Interviewer: The target is a SiaC family regulatory phosphoprotein domain-containing protein from Pseudomonadota: MEKFYLAATNNTPEVDFDFPQRRLSLKGESYPESAAAFYGDILTKTNAFLDTLDQEKIDVSIQLLYFNSSSTKMLFSFFEMLYQAAEAGNAVRLDWYHDVDDETILEFGLELAEDFPAIEFHAHAVE

The starting nanobody, numbered sequentially along its chain, is: QVQLQESGGGLVQPGGSLRLSCAASGFTFSSYAMNWVRQAPGEGREWVSSITKRGNFAYYADSVKGRFTIARDNVKNTLYLLMDSLKSDDTAVYYCARARFIAPGLLELFDSWGQGTQVTVSS

Co-folded model of the target and the binder:
Amino acid sequence: MEKFYLAATNNTPEVDFDFPQRRLSLKGESYPESAAAFYGDILTKTNAFLDTLDQEKIDVSIQLLYFNSSSTKMLFSFFEMLYQAAEAGNAVRLDWYHDVDDETILEFGLELAEDFPAIEFHAHAVE
Amino acid sequence: QVQLQESGGGLVQPGGSLRLSCAASGFTFSSYAMNWVRQAPGEGREWVSSITKRGNFAYYADSVKGRFTIARDNVKNTLYLLMDSLKSDDTAVYYCARARFIAPGLLELFDSWGQGTQVTVSS
């Protein structure tokens, strides 16, 4: 499965999904006009990739400085896919980056980690 | 052929309860996330609830959280919506819809829809 890359825009994050290396990265801000138009293909590709794995290691890095409510729903879908992969026996590590002053971003990540305990979750404060 | 058939709608008084069912056929039900969506007269479609393929997570719109419960029976290939404490604002046609993966509120990702069942809450 080929690498999948989208450059960041003013309202969408950089998407750097290195499927061959099993490294997935989202970075920037997320408030697209249509979450389905932006995230639909991303989630479809991710689901297809995760379905191919058998006891592999997957590294995920999320550094979103801001995300709106529609992006929040897409993150739930993304984490659910990762959770299912982890319960199927894959080692899923998720590194969650948040501004040290942004307790809202941190709290959202911690709530997701509680909902998806099979994912190895690590929060990182960034200055 | 993918088929989704809703039932269990009807007329109910405010504060009452209803249980909606959606019978699924023509596909492997347990391989799909399932959703409830409603449409009030003159309104757009409003996402109500979603449930994962295994039923281990459920998601709700703020307007129904705490009052509605989504559930599924993968042996009977049936989706449910248990509605309690009904209000006049809940009056709508209720649709079940399937998705390849969980996508709460993202109606564009729902690939098959039922015909709908009418719920009327009379004040």
């Amino acid at each position: 499965m080929e690498k999948f890359y989208l450059a960041a825009t003013n309202n969408t994050p950089e998407v750097d999904f290195d499927f061959p290396q099993r490294r997935l990265s989202l970075k920037g801000e997320s408030y697209p006009e249509s979450a389905a138009a932006f995230y639909g293909d991303i989630l479809t590709k991710t689901n297809a990739f995760l379905d191919t794995l058998d006891q592999e290691k997957i590294d995920v890095s999320i550094q979103l400085l801001y995300f709106n409510s529609s992006s929040t729903k897409m993150l739930f879908s993304f984490f659910e896919m990762l959770y299912q992969a982890a319960e199927a026996g894959n080692a899923v590590r998720l590194d969650w980056y948040h501004d040290v002053d942004d307790e809202t971003i941190l709290e959202f990540g911690l709530e997701l980690a509680e909902d998806f305990p099979a994912i190895e979750f690590h929060a990182h404060a960034v200055e | 052929q993918v088929q989704l058939q809703e039932s269990g709608g009807g007329l109910v008084q405010p504060g009452g309860s209803l249980r909606l069912s959606c019978a699924a056929s023509g596909f492997t039900f347990s391989s799909y996330a399932m959703n409830w969506v409603r449409q009030a007269p003159g309104e757009g479609r409003e996402w109500v609830s979603s449930i994962t393929k295994r039923g281990n997570f459920a998601y709700y719109a703020d307007s129904v959280k705490g009052r509605f419960t989504i559930a599924r029976d993968n042996v009977k290939n049936t989706l449910y919506l248990l509605m309690d404490s009904l209000k006049s604002d809940d009056t709508a046609v209720y649709y079940c819809a399937r998705a390849r993966f969980i996508a709460p509120g993202l109606l564009e990702l729902f690939d098959s829809w039922g015909q709908g069942t009418q719920v009327t809450v009379s004040s």

All structures and outcomes here are computed predictions about the interface, not measurements.

What does Phe57Trp in the binder's CDR2 do?

Designer: Predicted affinity falls. Phe57 rests against the target's Tyr83, Asp115 and Phe116, and with tryptophan the binder cannot be placed reliably. The larger ring may not fit there.

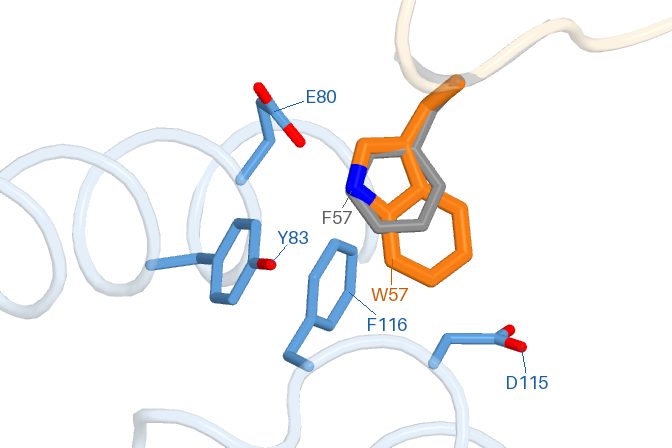
Phe57Trp laid onto the parent's pose, with the old side chain gray, the new one orange, and target Glu80, Tyr83, Asp115 and Phe116 blue. The close-ups each come from a single predicted structure, whose polar contacts are dashed; the discussion ignores those that don't recur across predictions.

Interviewer: What about Ile102Lys with Pro104Gln, in CDR3?

Designer: The pair ranks lower. Ile102 lies against target Ser77 and Glu80, its backbone hydrogen-bonded to Ser77, while Pro104 grazes target Lys73 and Ser77. The new design's pose is uncertain, and neither mutation can be blamed alone.

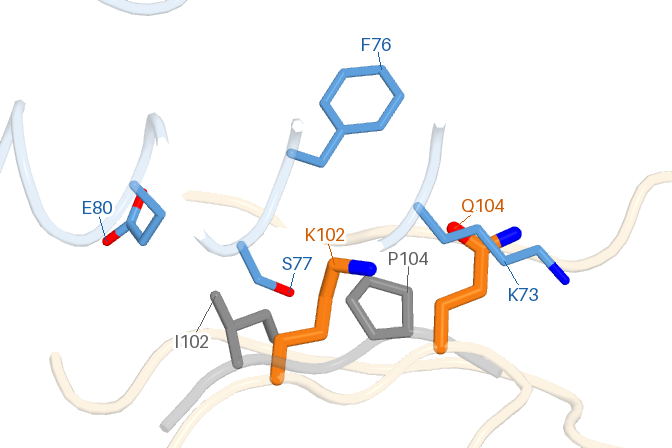
Ile102Lys and Pro104Gln laid onto the parent's pose, near target Lys73, Phe76, Ser77 and Glu80.

Interviewer: And Arg100Gln, also in CDR3?

Designer: Predicted affinity rises sharply, and this design becomes the parent. Arg100's salt bridge to target Asp51 gives way to a backbone hydrogen bond with target Asn47. The binder's Lys53 takes over Asp51, and its Arg54 and Asn56 gain hydrogen bonds to target Gln84, though Phe57 leaves target Asp115. Removing the long, charged arginine may let CDR2 settle better.

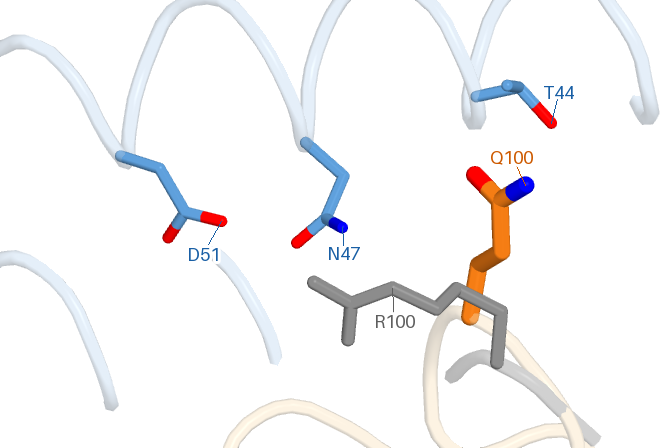
Arg100Gln with target Thr44, Asn47 and Asp51.

Interviewer: How does Phe101Tyr, next door, fare?

Designer: It comes out far behind in the prediction. Phe101 nestles among the target's helical residues Leu43, Thr44, Ser77 and Met81. Tyrosine loses Ser77 and hydrogen-bonds to the backbone of target Gly40, which probably cannot repay burying a hydroxyl in a largely nonpolar pocket.

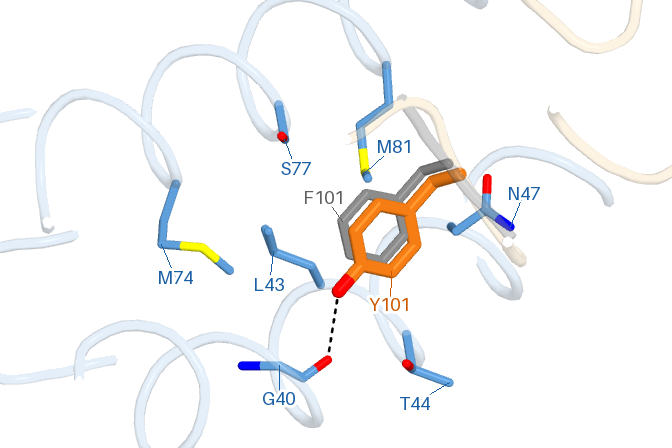
Phe101Tyr among target Gly40, Leu43, Thr44, Ser77 and Met81.

Interviewer: What if Phe101Tyr comes with Asn56Asp in CDR2?

Designer: That is predicted to be very damaging. The parent has Asn56 bonded to target Gln84 and Phe101 in its pocket, whereas this design has no dependable pose. Tyrosine is costly by itself, so the aspartate's share is unclear.

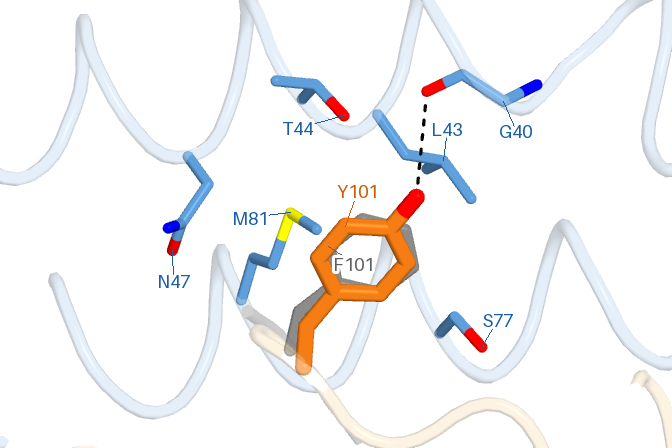
Phe101Tyr in the paired design, with target Leu43, Thr44, Ser77 and Met81.

Interviewer: What happens with Leu106Ala, further along CDR3?

Designer: It ranks lower. Leu106 leans on target Lys73 and Met74, but alanine only brushes Met74, and the binder's Asn56 loses its bond to target Gln84. A methyl group seems too small to cover this patch.

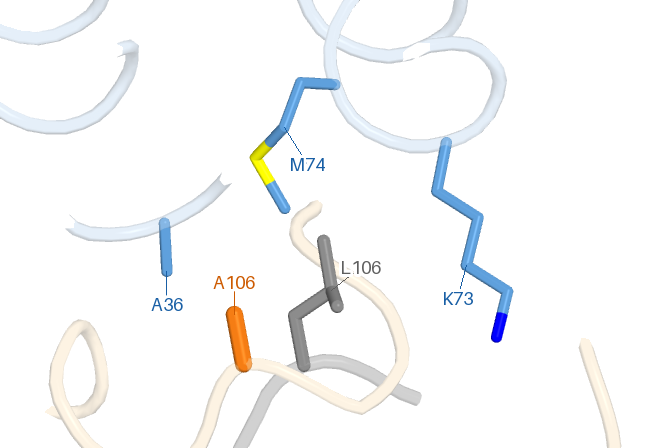
Leu106Ala beside target Ala36, Lys73 and Met74.

Interviewer: And Ile102Gly?

Designer: Predicted affinity falls steeply. The backbone bond to target Ser77 survives, but the packing against target Glu80 goes, and a new contact between binder Arg54 and target Gln84 does not compensate. Glycine may also leave the loop too flexible.

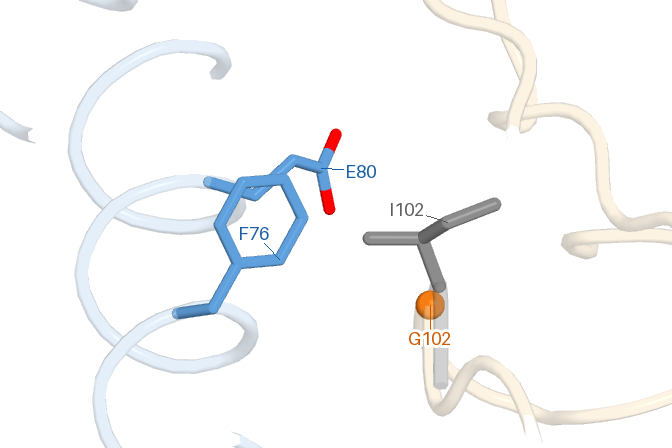
Ile102Gly with target Phe76 and Glu80.

Interviewer: What about Lys53Thr in CDR2 with Pro104Val in CDR3?

Designer: Together they are computed to be strongly unfavorable. Position 53 trades its salt bridge with target Asp51 for a hydrogen bond to Gln84. Pro104 sits on target Phe76 in this parent, whereas valine merely skims Lys73 and Ser77. The binder's Arg54, Asn56 and Gln100 also lose hydrogen bonds, so both loops may shift, through either mutation or both.

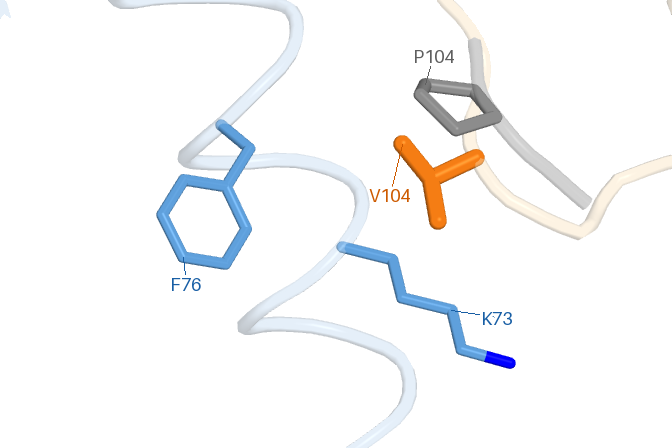
Pro104Val near target Lys73 and Phe76.

Interviewer: How does Phe101Met compare with the parent?

Designer: It ranks far lower. Phenylalanine's fit against target Leu43, Thr44, Ser77 and Met81 gives way to an uncertain pose. Methionine is nonpolar but flexible, which suggests that shape matters too.

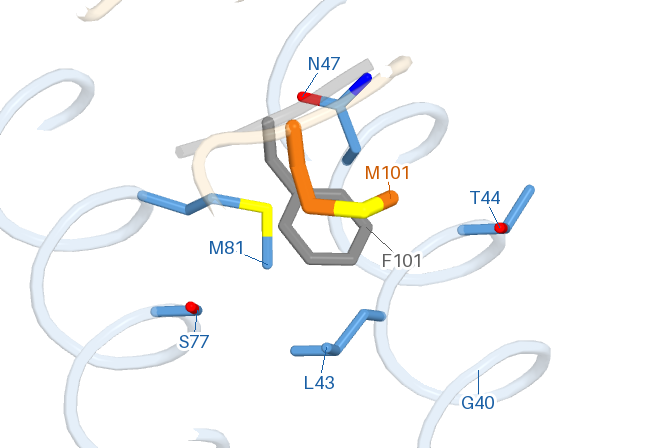
Phe101Met amid target Leu43, Thr44, Ser77 and Met81.

Interviewer: And Phe101Asn?

Designer: Predicted affinity drops a long way. No trustworthy pose emerges, but a small polar amide is presumably a poor partner for the target's Leu43 and Met81.

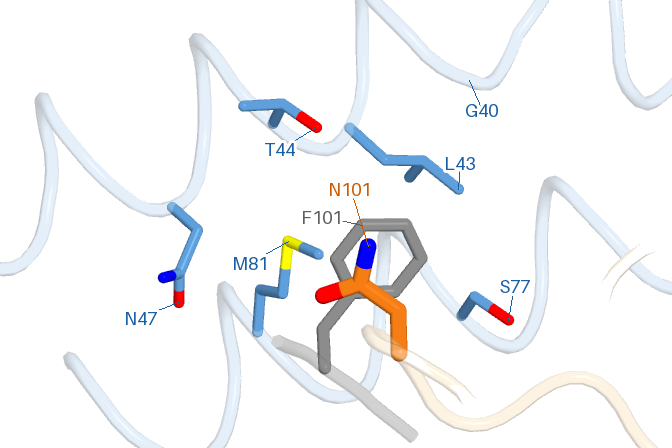
Phe101Asn with target Leu43, Thr44, Ser77 and Met81.

Interviewer: What do Phe57Arg and Gln100Leu do together?

Designer: They come out ahead in the prediction, and both pass into the new parent. Arg57 keeps the packing against target Tyr83 and Phe116, adding a salt bridge to Glu80 and a hydrogen bond to the Asp115 backbone. Leu100 exchanges the backbone bond to target Asn47 for contact with Thr44. Binder Tyr59 now engages target Glu80, and binder Thr52 meets target Gln84, while Arg54 lets go of Gln84 and Leu106 of target Met74. Arginine's nonpolar stem and charged tip seem suited to a patch both aromatic and acidic, but the credit belongs to the pair.

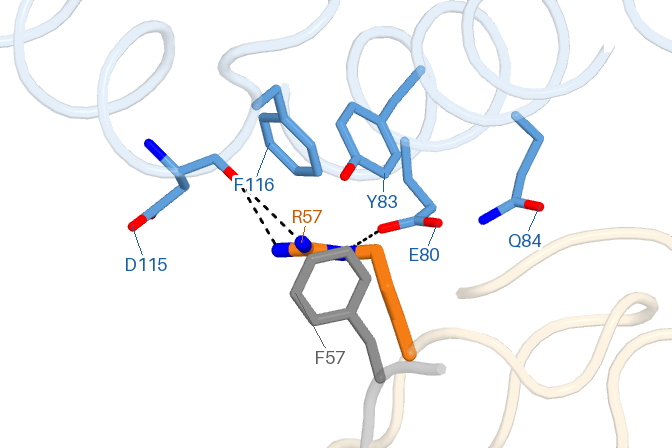
Phe57Arg among target Glu80, Tyr83, Gln84, Asp115 and Phe116.

Interviewer: What about Leu100Lys?

Designer: It is computed to be unfavorable. Lysine keeps target Thr44 and restores the backbone bond to Asn47, while binder Phe101 and Leu106 regain packing, so contacts do not explain the result. Given the earlier arginine, positive charge may be unwelcome here.

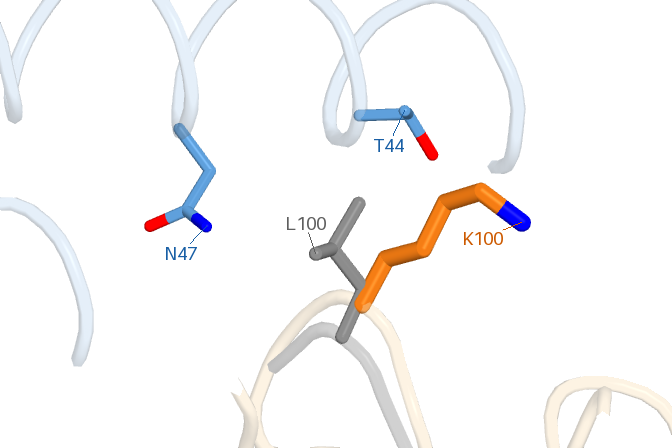
Leu100Lys beside target Thr44 and Asn47.

Interviewer: And Leu106Val?

Designer: Predicted affinity rises, making this the parent. Leucine by now touches only target Lys73, whereas valine reaches both Lys73 and Met74. Its compact branch may fit more neatly while supplying bulk that alanine lacks.

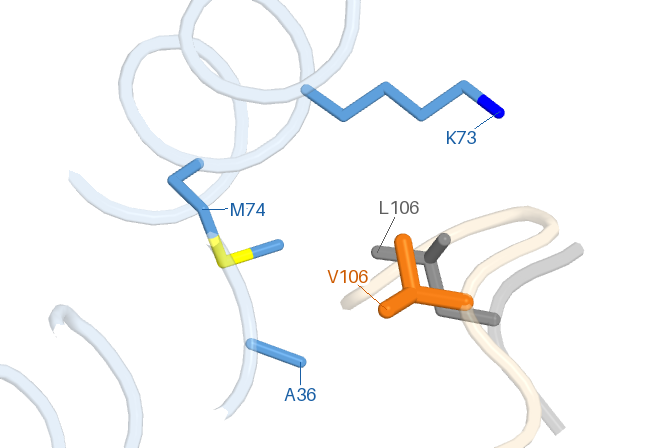
Leu106Val with target Ala36, Lys73 and Met74.

Interviewer: How does Lys53Asn fare?

Designer: It is predicted to be tolerated, with no real change, so the parent keeps lysine. A hydrogen bond to target Gln84 replaces the Asp51 salt bridge, while binder Thr52, Asn56 and Tyr59 give up some contact. The bridge appears replaceable.

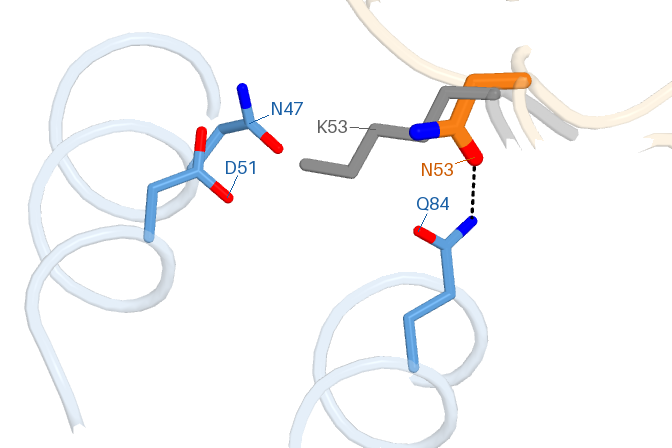
Lys53Asn near target Asn47, Asp51 and Gln84.

Interviewer: What happens with Phe101Val?

Designer: It comes out behind in the prediction. Valine holds on to target Leu43 and Met81 and touches Asn47 instead of Ser77, while binder Thr52 parts from target Gln84. It probably suits the pocket's chemistry without filling it as the ring does.

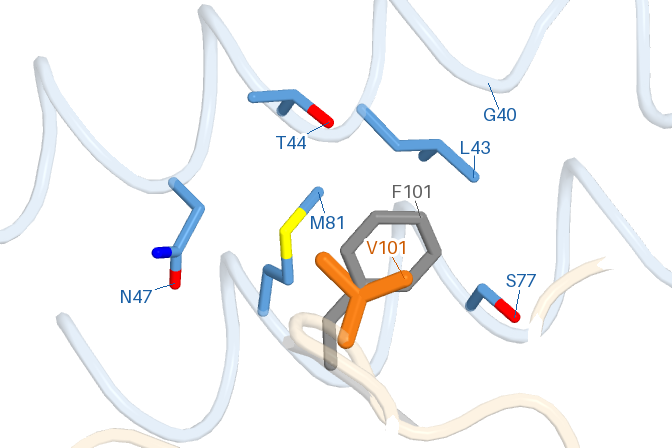
Phe101Val among target Leu43, Asn47, Ser77 and Met81.

Interviewer: And Phe101Arg?

Designer: That is predicted to be severely damaging. With the ring gone from target Leu43, Ser77 and Met81, the binder's placement is doubtful. Burying a charge there is likely expensive.

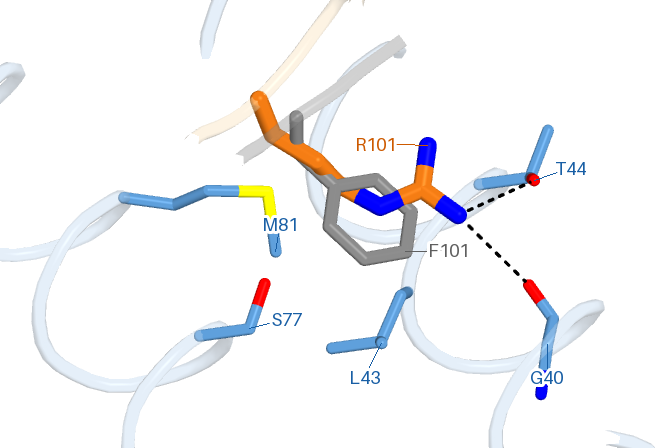
Phe101Arg with target Leu43, Thr44, Ser77 and Met81.

Interviewer: What does Ile102Phe do?

Designer: It ranks lower. Phenylalanine preserves the backbone bond to target Ser77 and the contact with Glu80. Around it, binder Arg57 and Phe101 gain packing while Tyr59 and Leu100 lose some. These mixed changes give no clear cause.

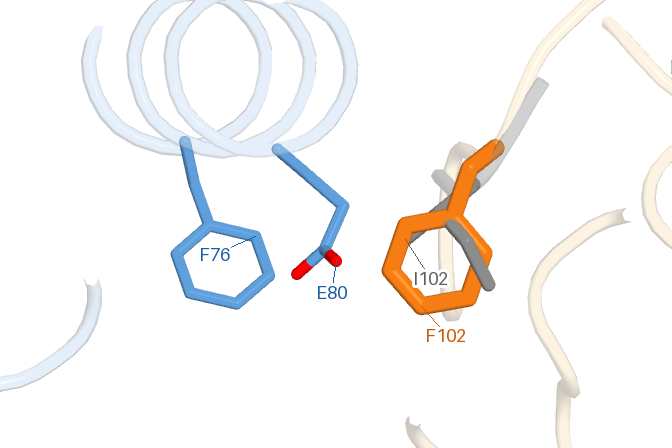
Ile102Phe beside target Phe76 and Glu80.

Interviewer: And Lys53Gln?

Designer: Predicted affinity is about level, and the parent stays. Glutamine bonds to target Gln84 in place of Asp51. Binder Thr52 and Asn56 leave Gln84, with Asn56 turning to target Glu87. These polar partners seem able to rearrange at little cost.

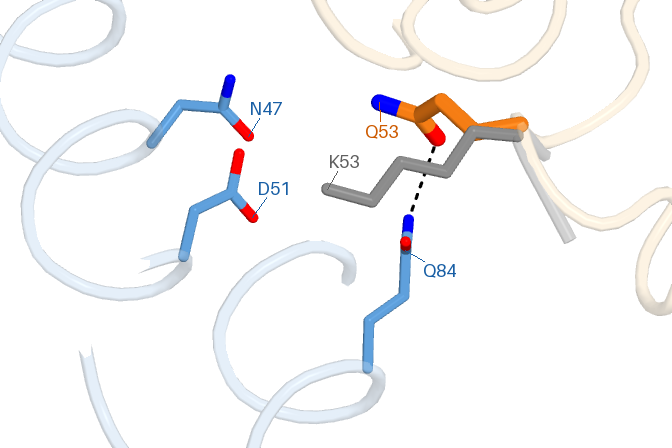
Lys53Gln with target Asn47, Asp51 and Gln84.

Interviewer: Which design ranks highest overall?

Designer: The one carrying Phe57Arg, Arg100Leu and Leu106Val relative to the start. Its predicted affinity is far higher than the start's, and its interface is modelled with confidence: QVQLQESGGGLVQPGGSLRLSCAASGFTFSSYAMNWVRQAPGEGREWVSSITKRGNRAYYADSVKGRFTIARDNVKNTLYLLMDSLKSDDTAVYYCARALFIAPGVLELFDSWGQGTQVTVSS

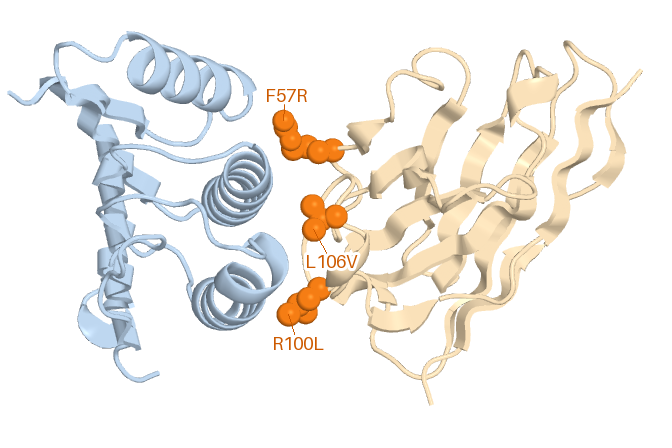
The whole complex, with the target pale blue, the binder pale orange, and binder Arg57, Leu100 and Val106 as orange spheres.

Interviewer: What does this target want from a binder?

Designer: The predictions favor a largely nonpolar CDR3 against the target's helices. Phe101, on target Leu43, Ser77 and Met81, outranks every replacement tried. Isoleucine suits position 102, covering target Glu80 while its backbone bonds to Ser77, and valine suits 106, against target Lys73 and Met74. Position 100 does best uncharged. Pro104, on target Phe76, looks worth keeping, though it changes only in paired mutations.

In CDR2 they favor polar contacts: Arg57 and Tyr59 around target Glu80, and Asn56 at target Gln84, although arginine's advantage appears only alongside Leu100. Position 53 accepts lysine, asparagine or glutamine.

They disfavor positive charge at 100, polar or flexible side chains at 101, glycine or phenylalanine at 102, alanine at 106 and tryptophan at 57.